Designing a minibinder against a Paenibacillus ferrarius AraC/XylS-type protein

The target was an HTH araC/xylS-type domain-containing protein from Paenibacillus ferrarius.

Target sequence: MSAKRLASSLWHLREAEIEEELSTLKHELIADRLTANDMERKLTGYLALLEDEFRSSAGQELPVPRGVEKNAQQFEAFVTQMYAAMGSIRGIRNWGYGKVIQAAIAYLDKHYGDSELTLTKLAYDLQVKPANFSHMFKSELGVPFSQYLIRLRMDKAAEQLSGSAKKVYEISASVGFPDYVHFSKMFKRHKGVTPTEYRQKT

Starting minibinder sequence: SEEVVEENREKVSALIELIEAAEEAFAEDPEGKEASDLIDAAFIELDNLGMQLQMAIAEYEDPKLEALLNLVNYLPGEFDEYIFGN

Computed backbone of the complex, before any changes:
Amino acid sequence: MSAKRLASSLWHLREAEIEEELSTLKHELIADRLTANDMERKLTGYLALLEDEFRSSAGQELPVPRGVEKNAQQFEAFVTQMYAAMGSIRGIRNWGYGKVIQAAIAYLDKHYGDSELTLTKLAYDLQVKPANFSHMFKSELGVPFSQYLIRLRMDKAAEQLSGSAKKVYEISASVGFPDYVHFSKMFKRHKGVTPTEYRQKT
Amino acid sequence: SEEVVEENREKVSALIELIEAAEEAFAEDPEGKEASDLIDAAFIELDNLGMQLQMAIAEYEDPKLEALLNLVNYLPGEFDEYIFGN
């Protein structure tokens, strides 16, 4: 089996493919009826190839956490290293996700009133592909981008309704809803009461 | 209201076909340009249709539109996991 497939699967955290590649490797080693020394030699050689392929594909060393042995003497130890590497890769990617999403939230806090704002526009402004941005956003915030944006706009509208004397249609436009009727219905859906009722309560 | 529901149902159906095409392209070549483009298109349409359905629900208050939104919110779970591995 190619170390290239496993390296790619590790970097992209494709767990089902990783399990498949490891299972295939295990069956090959069993079919060869290797001695312990032969297995150690073969796994050590495979690990070296995997490290080279990972460096080429990911542009960094295959990460293994402190306290995990890098010695591939037995198949079980090799598998332990692979899952430890997955955990480290997940941590590296989650840190990068946090930075991208923090920038997205800051952008949204300043630009939520732009009725033309889209996931695609924001993703391109942040220099990430739309699919990756969508995934990062939901992973970090637990909700889709469009759902978050509507909620943000309704919360900002609620603040203006209770904190200003602006007319309701002016507030609607300022939070990215140029159509007052759509705004009023959306606000009631999210806050349980109409904008006028909300203002009266507060 | 029936026209809006049918329009959105057709869009959801097309989105499902797009997701299936993206999954097929990804299975053939996960790092290929065709897979990348289809995956981007699918996630863009998921977001666009999610927004459109929320607006339609607010305007028409039709439970069929709510059901379509629930489906659109469900679709990314398995697709996202397949592409990104959770």

All structures and binding effects described here were computed, and none was measured.

1. The first mutant changed the binder's Gln54 to Asn and Phe84 to Leu, and was predicted to bind far more weakly than the template (the best design so far, here the starting one). Gln54, in helix 2, had rested against the target's Ile150, while Phe84, in helix 3, had lain across the target's Ala131, Asn132 and His135. The mutant could not be placed reliably on the target. Both replacements are smaller and may have left gaps, but their effects could not be separated.

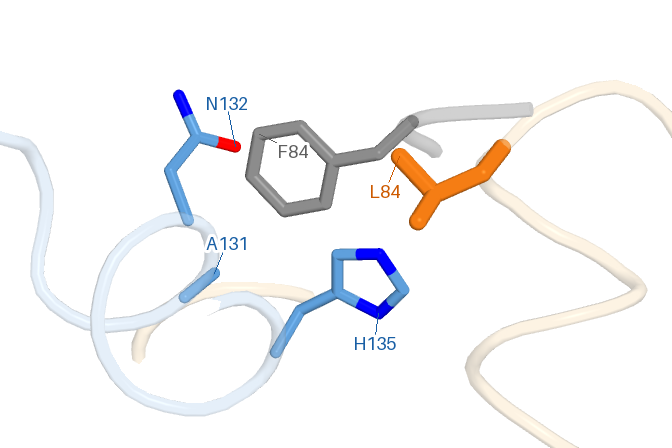
Phe84 to Leu near the target's Ala131, Asn132 and His135, with the old side chain gray, the new one orange and target residues blue. Dashes in these pictures mark polar contacts in a single prediction; the description keeps to bonds found in a majority of the models.

2. With the binder's Phe84 changed to Gly alone, predicted affinity fell steeply. No trustworthy bound arrangement emerged. Glycine has no side chain to cover the target's Ala131, Asn132 and His135, and it also tends to loosen a helix. Losing the ring's broad contact surface was a likely cause.

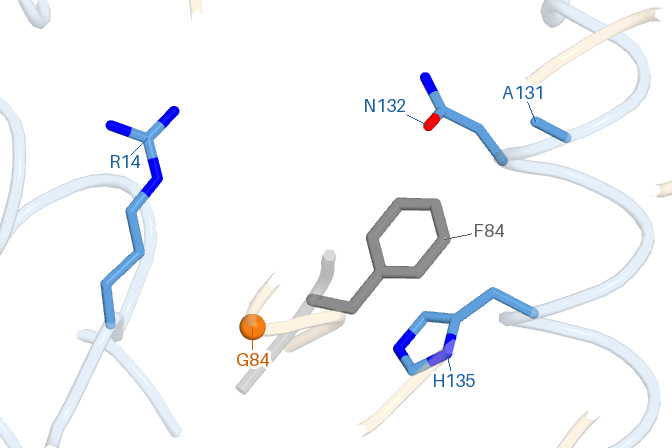
Phe84 to Gly, laid onto the template's pose, with the target's Arg14, Ala131, Asn132 and His135.

3. Changing the binder's Phe84 to Asn also gave a mutant predicted to bind much more weakly, and its position on the target was uncertain. Asparagine can form hydrogen bonds, which might seem suitable beside the target's Asn132 and His135. Its short amide, however, probably could not span the patch that the ring had covered.

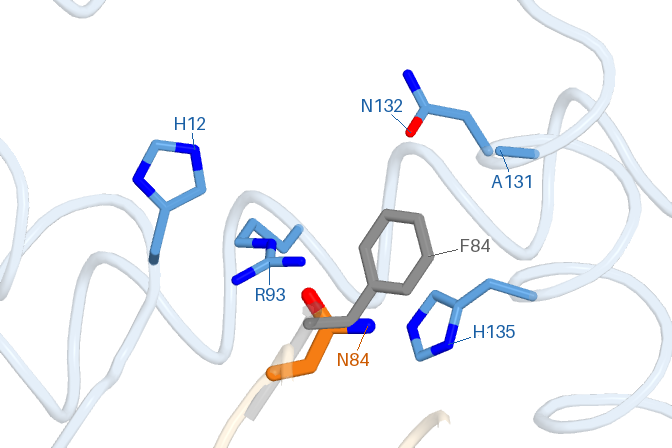
Phe84 to Asn, with the target's His12, Arg93, Ala131, Asn132 and His135.

4. Two changes in the binder's helix 2, Asp40 to Glu and Asp47 to Ser, brought a large fall in predicted affinity. Glu40 kept the hydrogen bond to the backbone of the target's Ala131, but leaned against Lys129 and Ala131 instead of Pro130. Asp47 had touched the target's Leu119, Phe145 and Ser146 and hydrogen-bonded to the Ser146 backbone; Ser47 retained only the Leu119 contact. The binder's Phe84 also lost touch with the target's Ala131. The losses at position 47 offered a plausible explanation, although the longer side chain at 40 may have contributed.

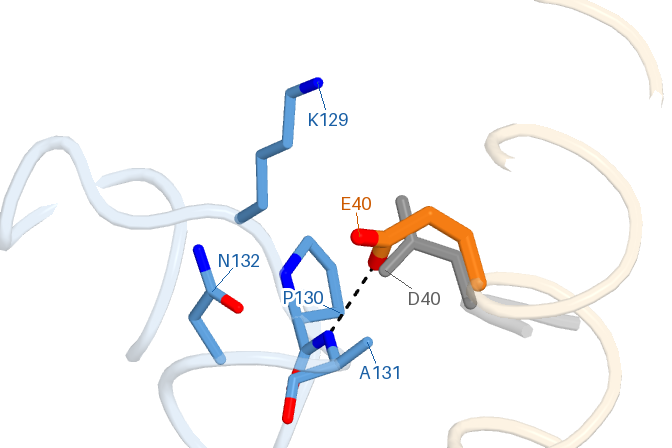
Asp40 to Glu, with the target's Lys129, Pro130, Ala131 and Asn132.

5. When the binder's Asp47 became Tyr, the mutant was predicted to bind far more weakly. The modelling settled on no dependable complex. Aspartate had fitted against the target's Leu119 and Phe145 while bonding to the backbone of Ser146, and its carboxylate is well suited to accepting a backbone hydrogen bond. A bulky ring probably could not reproduce that compact polar fit, despite the hydrophobic neighbours.

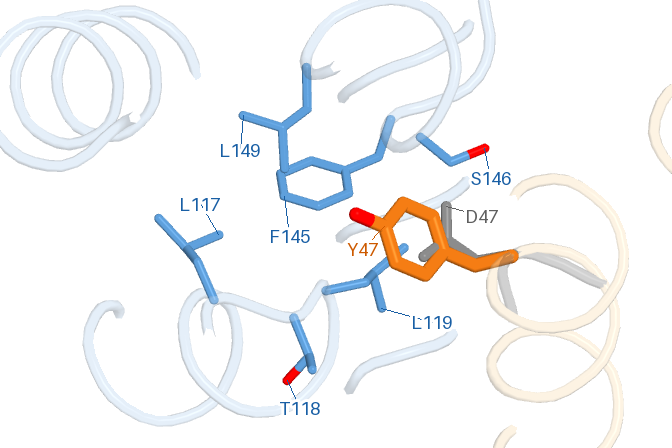
Asp47 to Tyr, laid onto the template's pose, with the target's Leu117, Thr118, Leu119, Phe145, Ser146 and Leu149.

6. Predicted affinity dropped sharply when the binder's Phe43 was changed to Leu and Met51 to Val. From helix 2, Phe43 had pressed against the target's Ala131 and Ser134, and Met51 against Ser146 and Ile150. How the mutant would sit remained unclear. Both replacements kept their hydrophobic character but lost size, which suggested that reach or shape mattered at one or both sites.

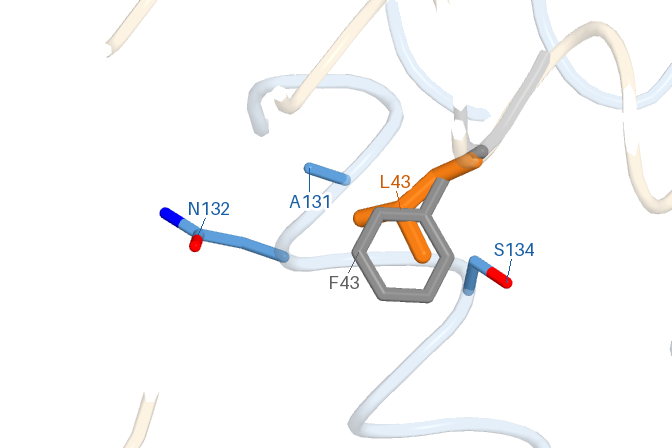
Phe43 to Leu, laid onto the template's pose, with the target's Ala131, Asn132 and Ser134.

7. The mutant carrying Ile44 to Val and Leu69 to Met was predicted to bind more weakly. In the binder's helix 2, Val44 still met the target's Pro130, as isoleucine had. In helix 3, Leu69 had only grazed the target's Arg189, and Met69 made no lasting contact. Valine offers one carbon fewer for packing, but these small contact differences did not clearly explain the result.

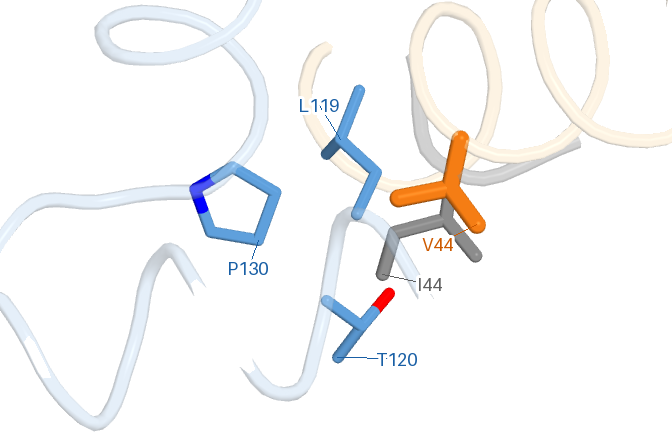
Ile44 to Val, with the target's Leu119, Thr120 and Pro130.

8. Changing the binder's Phe26 to Gln and Asp80 to Phe lowered predicted affinity. Phe26, in helix 1, had lain against the target's Arg14, which Gln26 merely brushed. Asp80, in helix 3, had touched and hydrogen-bonded to the target's His135, whereas Phe80 found no consistent partner. A new backbone hydrogen bond between the binder's Asn73 and the target's Lys138 evidently did not compensate. Either lost interaction could have mattered, since a ring packs well along arginine and a carboxylate pairs well with histidine.

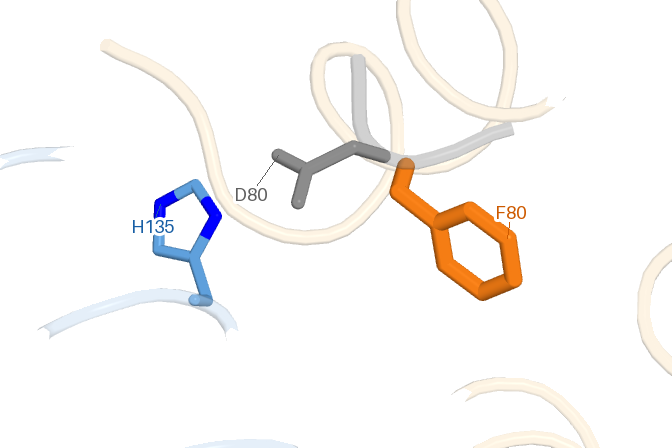
Asp80 to Phe, with the target's His135.

9. The binder's Glu31 was changed to Val and Asp47 to Ile, and predicted affinity fell a long way. No convincing bound position was found. Neither new side chain could replace the old hydrogen bonds, from the loop residue Glu31 to the target's Ser8 and from Asp47 to the backbone of the target's Ser146. Serine, tyrosine and isoleucine at 47 had now all accompanied large losses, suggesting a preference for aspartate, though only tyrosine had been tested alone.

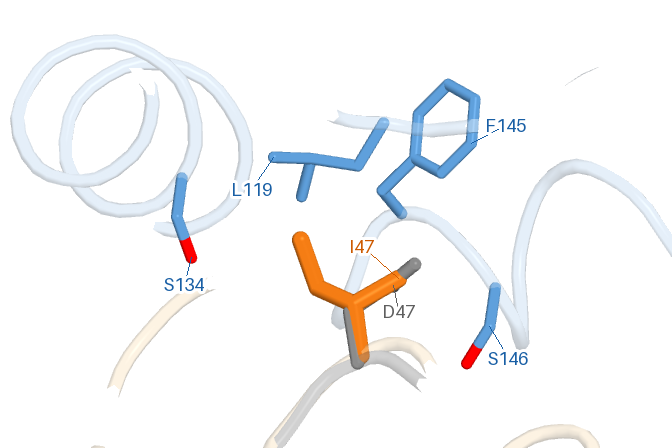
Asp47 to Ile, laid onto the template's pose, with the target's Leu119, Ser134, Phe145 and Ser146.

10. With Met55 changed to Tyr and Glu81 to Arg, the binder was predicted to bind more tightly. Met55, in helix 2, had contacted only the target's Phe177; Tyr55 kept that contact and also reached Met186. A broad ring suits such aromatic and sulfur-containing neighbours. Position 81, in helix 3, had no persistent contact before or after. The contacts therefore pointed toward Tyr55, but an indirect effect of the charge reversal could not be excluded. This mutant became the template, carrying both changes forward.

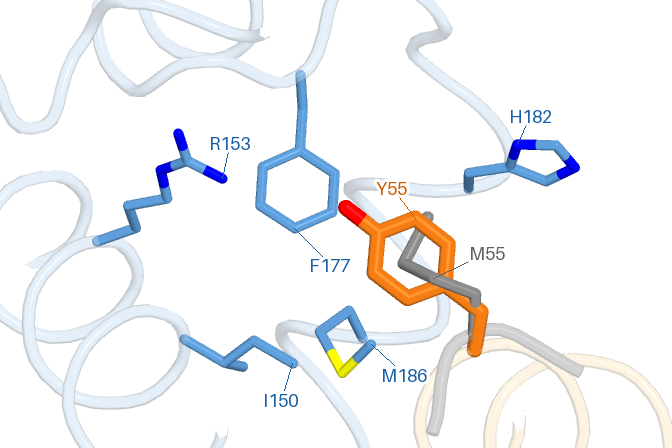
Met55 to Tyr, with the target's Ile150, Arg153, Phe177, His182 and Met186.

11. The binder's Phe84 was changed to Asn on the new template, and predicted affinity again fell heavily. As before, the complex could not be modelled with confidence. Whatever Tyr55 and Arg81 had added, it apparently could not offset losing the ring over the target's Ala131, Asn132 and His135.

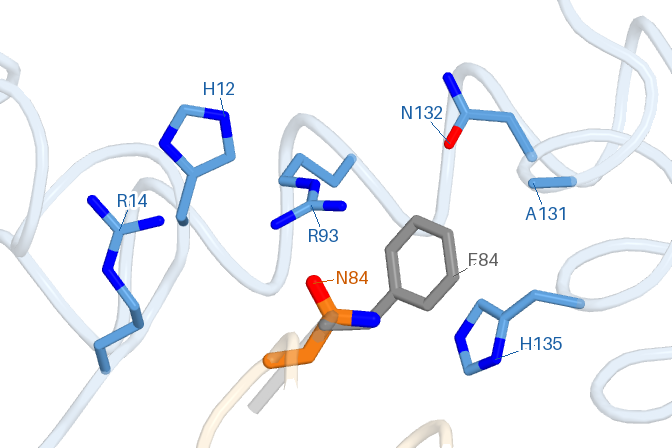
Phe84 to Asn, with the target's His12, Arg14, Arg93, Ala131, Asn132 and His135.

12. Changing Glu31 to Asp in the binder's loop left predicted affinity essentially unchanged. The shorter acid kept the hydrogen bond to the target's Ser8 and added a salt bridge with Arg14. Exposed salt bridges often contribute little because water competes for both charges, which may explain the lack of gain. The template kept Glu31.

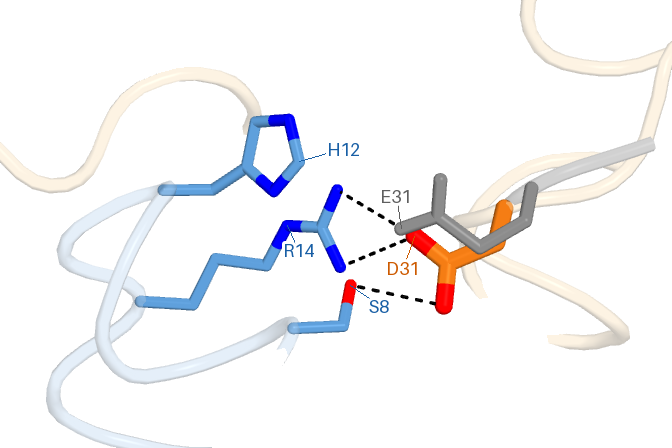
Glu31 to Asp, with the target's Ser8, His12 and Arg14.

13. The mutant with Pro76 changed to Phe was predicted to bind much more tightly. Pro76, in the binder's helix 3, had made no sustained contact, whereas Phe76 nestled against the target's Lys138 and Pro144. The binder's Asn73 also gained a hydrogen bond to the target's Gln147, while the binder's Met51 lost contact with Ile150. Lysine's hydrocarbon stem and proline's ring both make good surfaces for an aromatic group, so the new packing probably helped. Removing a proline may also have steadied the helix. This mutant became the template.

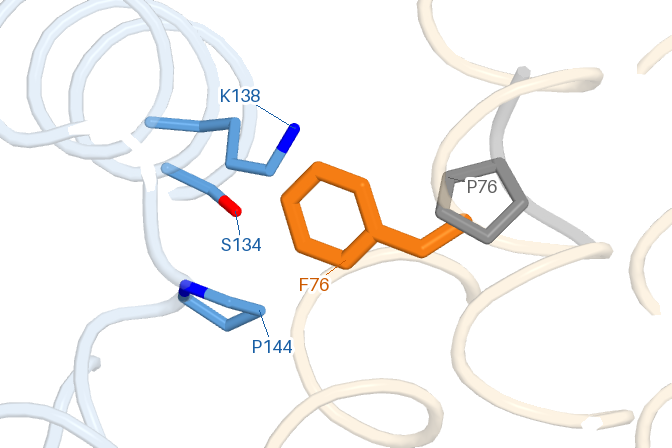
Pro76 to Phe, with the target's Ser134, Lys138 and Pro144.

14. A large drop in predicted affinity followed changing the binder's Pro30 to Asn and Ile83 to Asp. The loop residue Pro30 had only skimmed the target's Arg14 and Glu17, and Asn30 now touched and hydrogen-bonded to Glu17. In helix 3, Asp83 lost the faint contact that Ile83 had made with the target's Arg14. Next door, the binder's Phe84 lost its packing against the target's Ala131 and His135. A charge at 83 may have unsettled the end of the helix, although the loop change could not be ruled out as a cause.

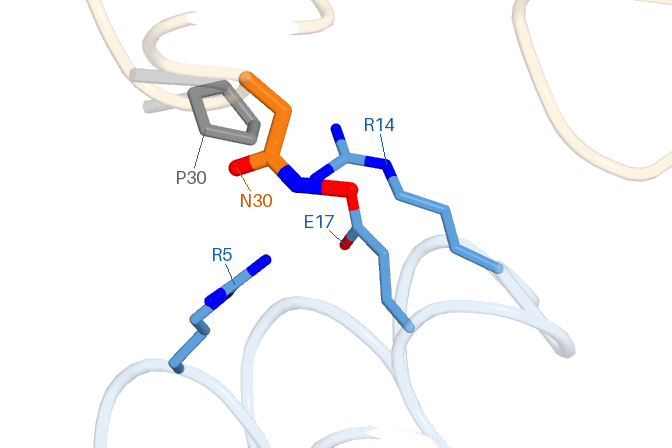
Pro30 to Asn, with the target's Arg5, Arg14 and Glu17.

15. With Phe84 changed to Gln, the binder was predicted to bind more weakly. Gln84 still reached the target's His135 but gave up Ala131 and Asn132, while the binder's Phe76 picked up a contact with the target's Ser134. Glutamine seemed to replace only part of the ring's surface. The loss was milder than with asparagine, perhaps because of the longer side chain, but the template also differed.

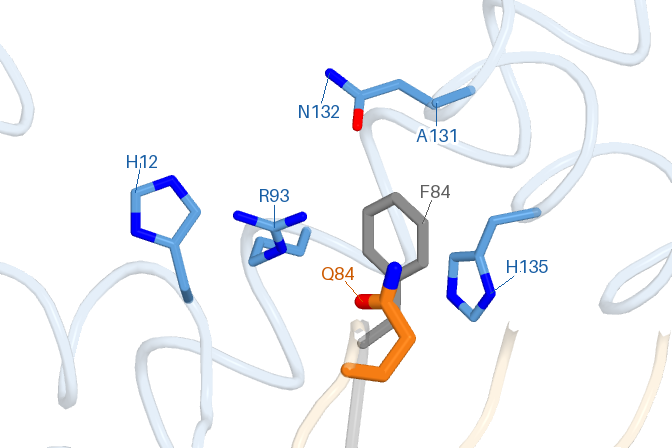
Phe84 to Gln, with the target's His12, Arg93, Ala131, Asn132 and His135.

16. Changing the binder's Phe84 to Tyr gave a mutant predicted to bind about as tightly as the template. Tyr84 stayed against the target's His135 and exchanged the other packing contacts for hydrogen bonds, to the backbones of Ala131 and Asn132 and to the Asn132 side chain. Those bonds may only have balanced the lost packing and the cost of taking a hydroxyl out of water. As the only replacement here to preserve predicted affinity, tyrosine suggested that the aromatic ring was what mattered. The template kept Phe84.

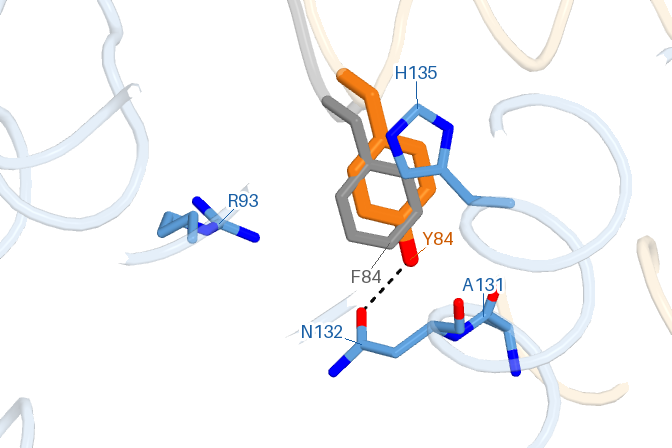
Phe84 to Tyr, with the target's Arg93, Ala131, Asn132 and His135.

The best design was mutant 13, which carried Met55 to Tyr, Pro76 to Phe and Glu81 to Arg and was predicted to bind far more tightly than the starting design.

Final sequence: SEEVVEENREKVSALIELIEAAEEAFAEDPEGKEASDLIDAAFIELDNLGMQLQYAIAEYEDPKLEALLNLVNYLFGEFDRYIFGN

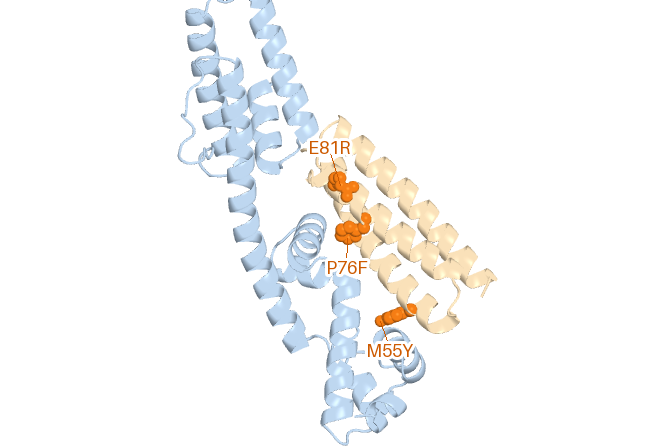
The whole final complex, with the target pale blue, the binder pale orange and the side chains that differ from the start as orange spheres.

The predictions favored a binder that met this target mainly through helices 2 and 3. Single changes gave the clearest support to three binder positions: Phe or Tyr at 84 beside the target's Ala131, Asn132 and His135; Phe at 76 against Lys138 and Pro144; and a compact Asp at 47, hydrogen-bonded to Ser146. Tyr55 against the target's Phe177 and Met186 was also favored, though tested only alongside Arg81.

Paired changes gave less certain support for keeping the binder's hydrophobic Phe26, Phe43, Ile44 and Met51, along with Gln54 against the target's Ile150, and Asp40 and Asp80 as hydrogen-bond partners for the target's Ala131 backbone and His135. Either acid served at binder position 31. The binder's Glu59 and Glu66 formed salt bridges with the target's Lys185 and Arg189 in the final model, but were never varied. The predictions argued against smaller, nonaromatic residues at 84, bulk or loss of the carboxylate at 47, and, more tentatively, shortening the hydrophobic side chains of helix 2 or placing an acid at 83.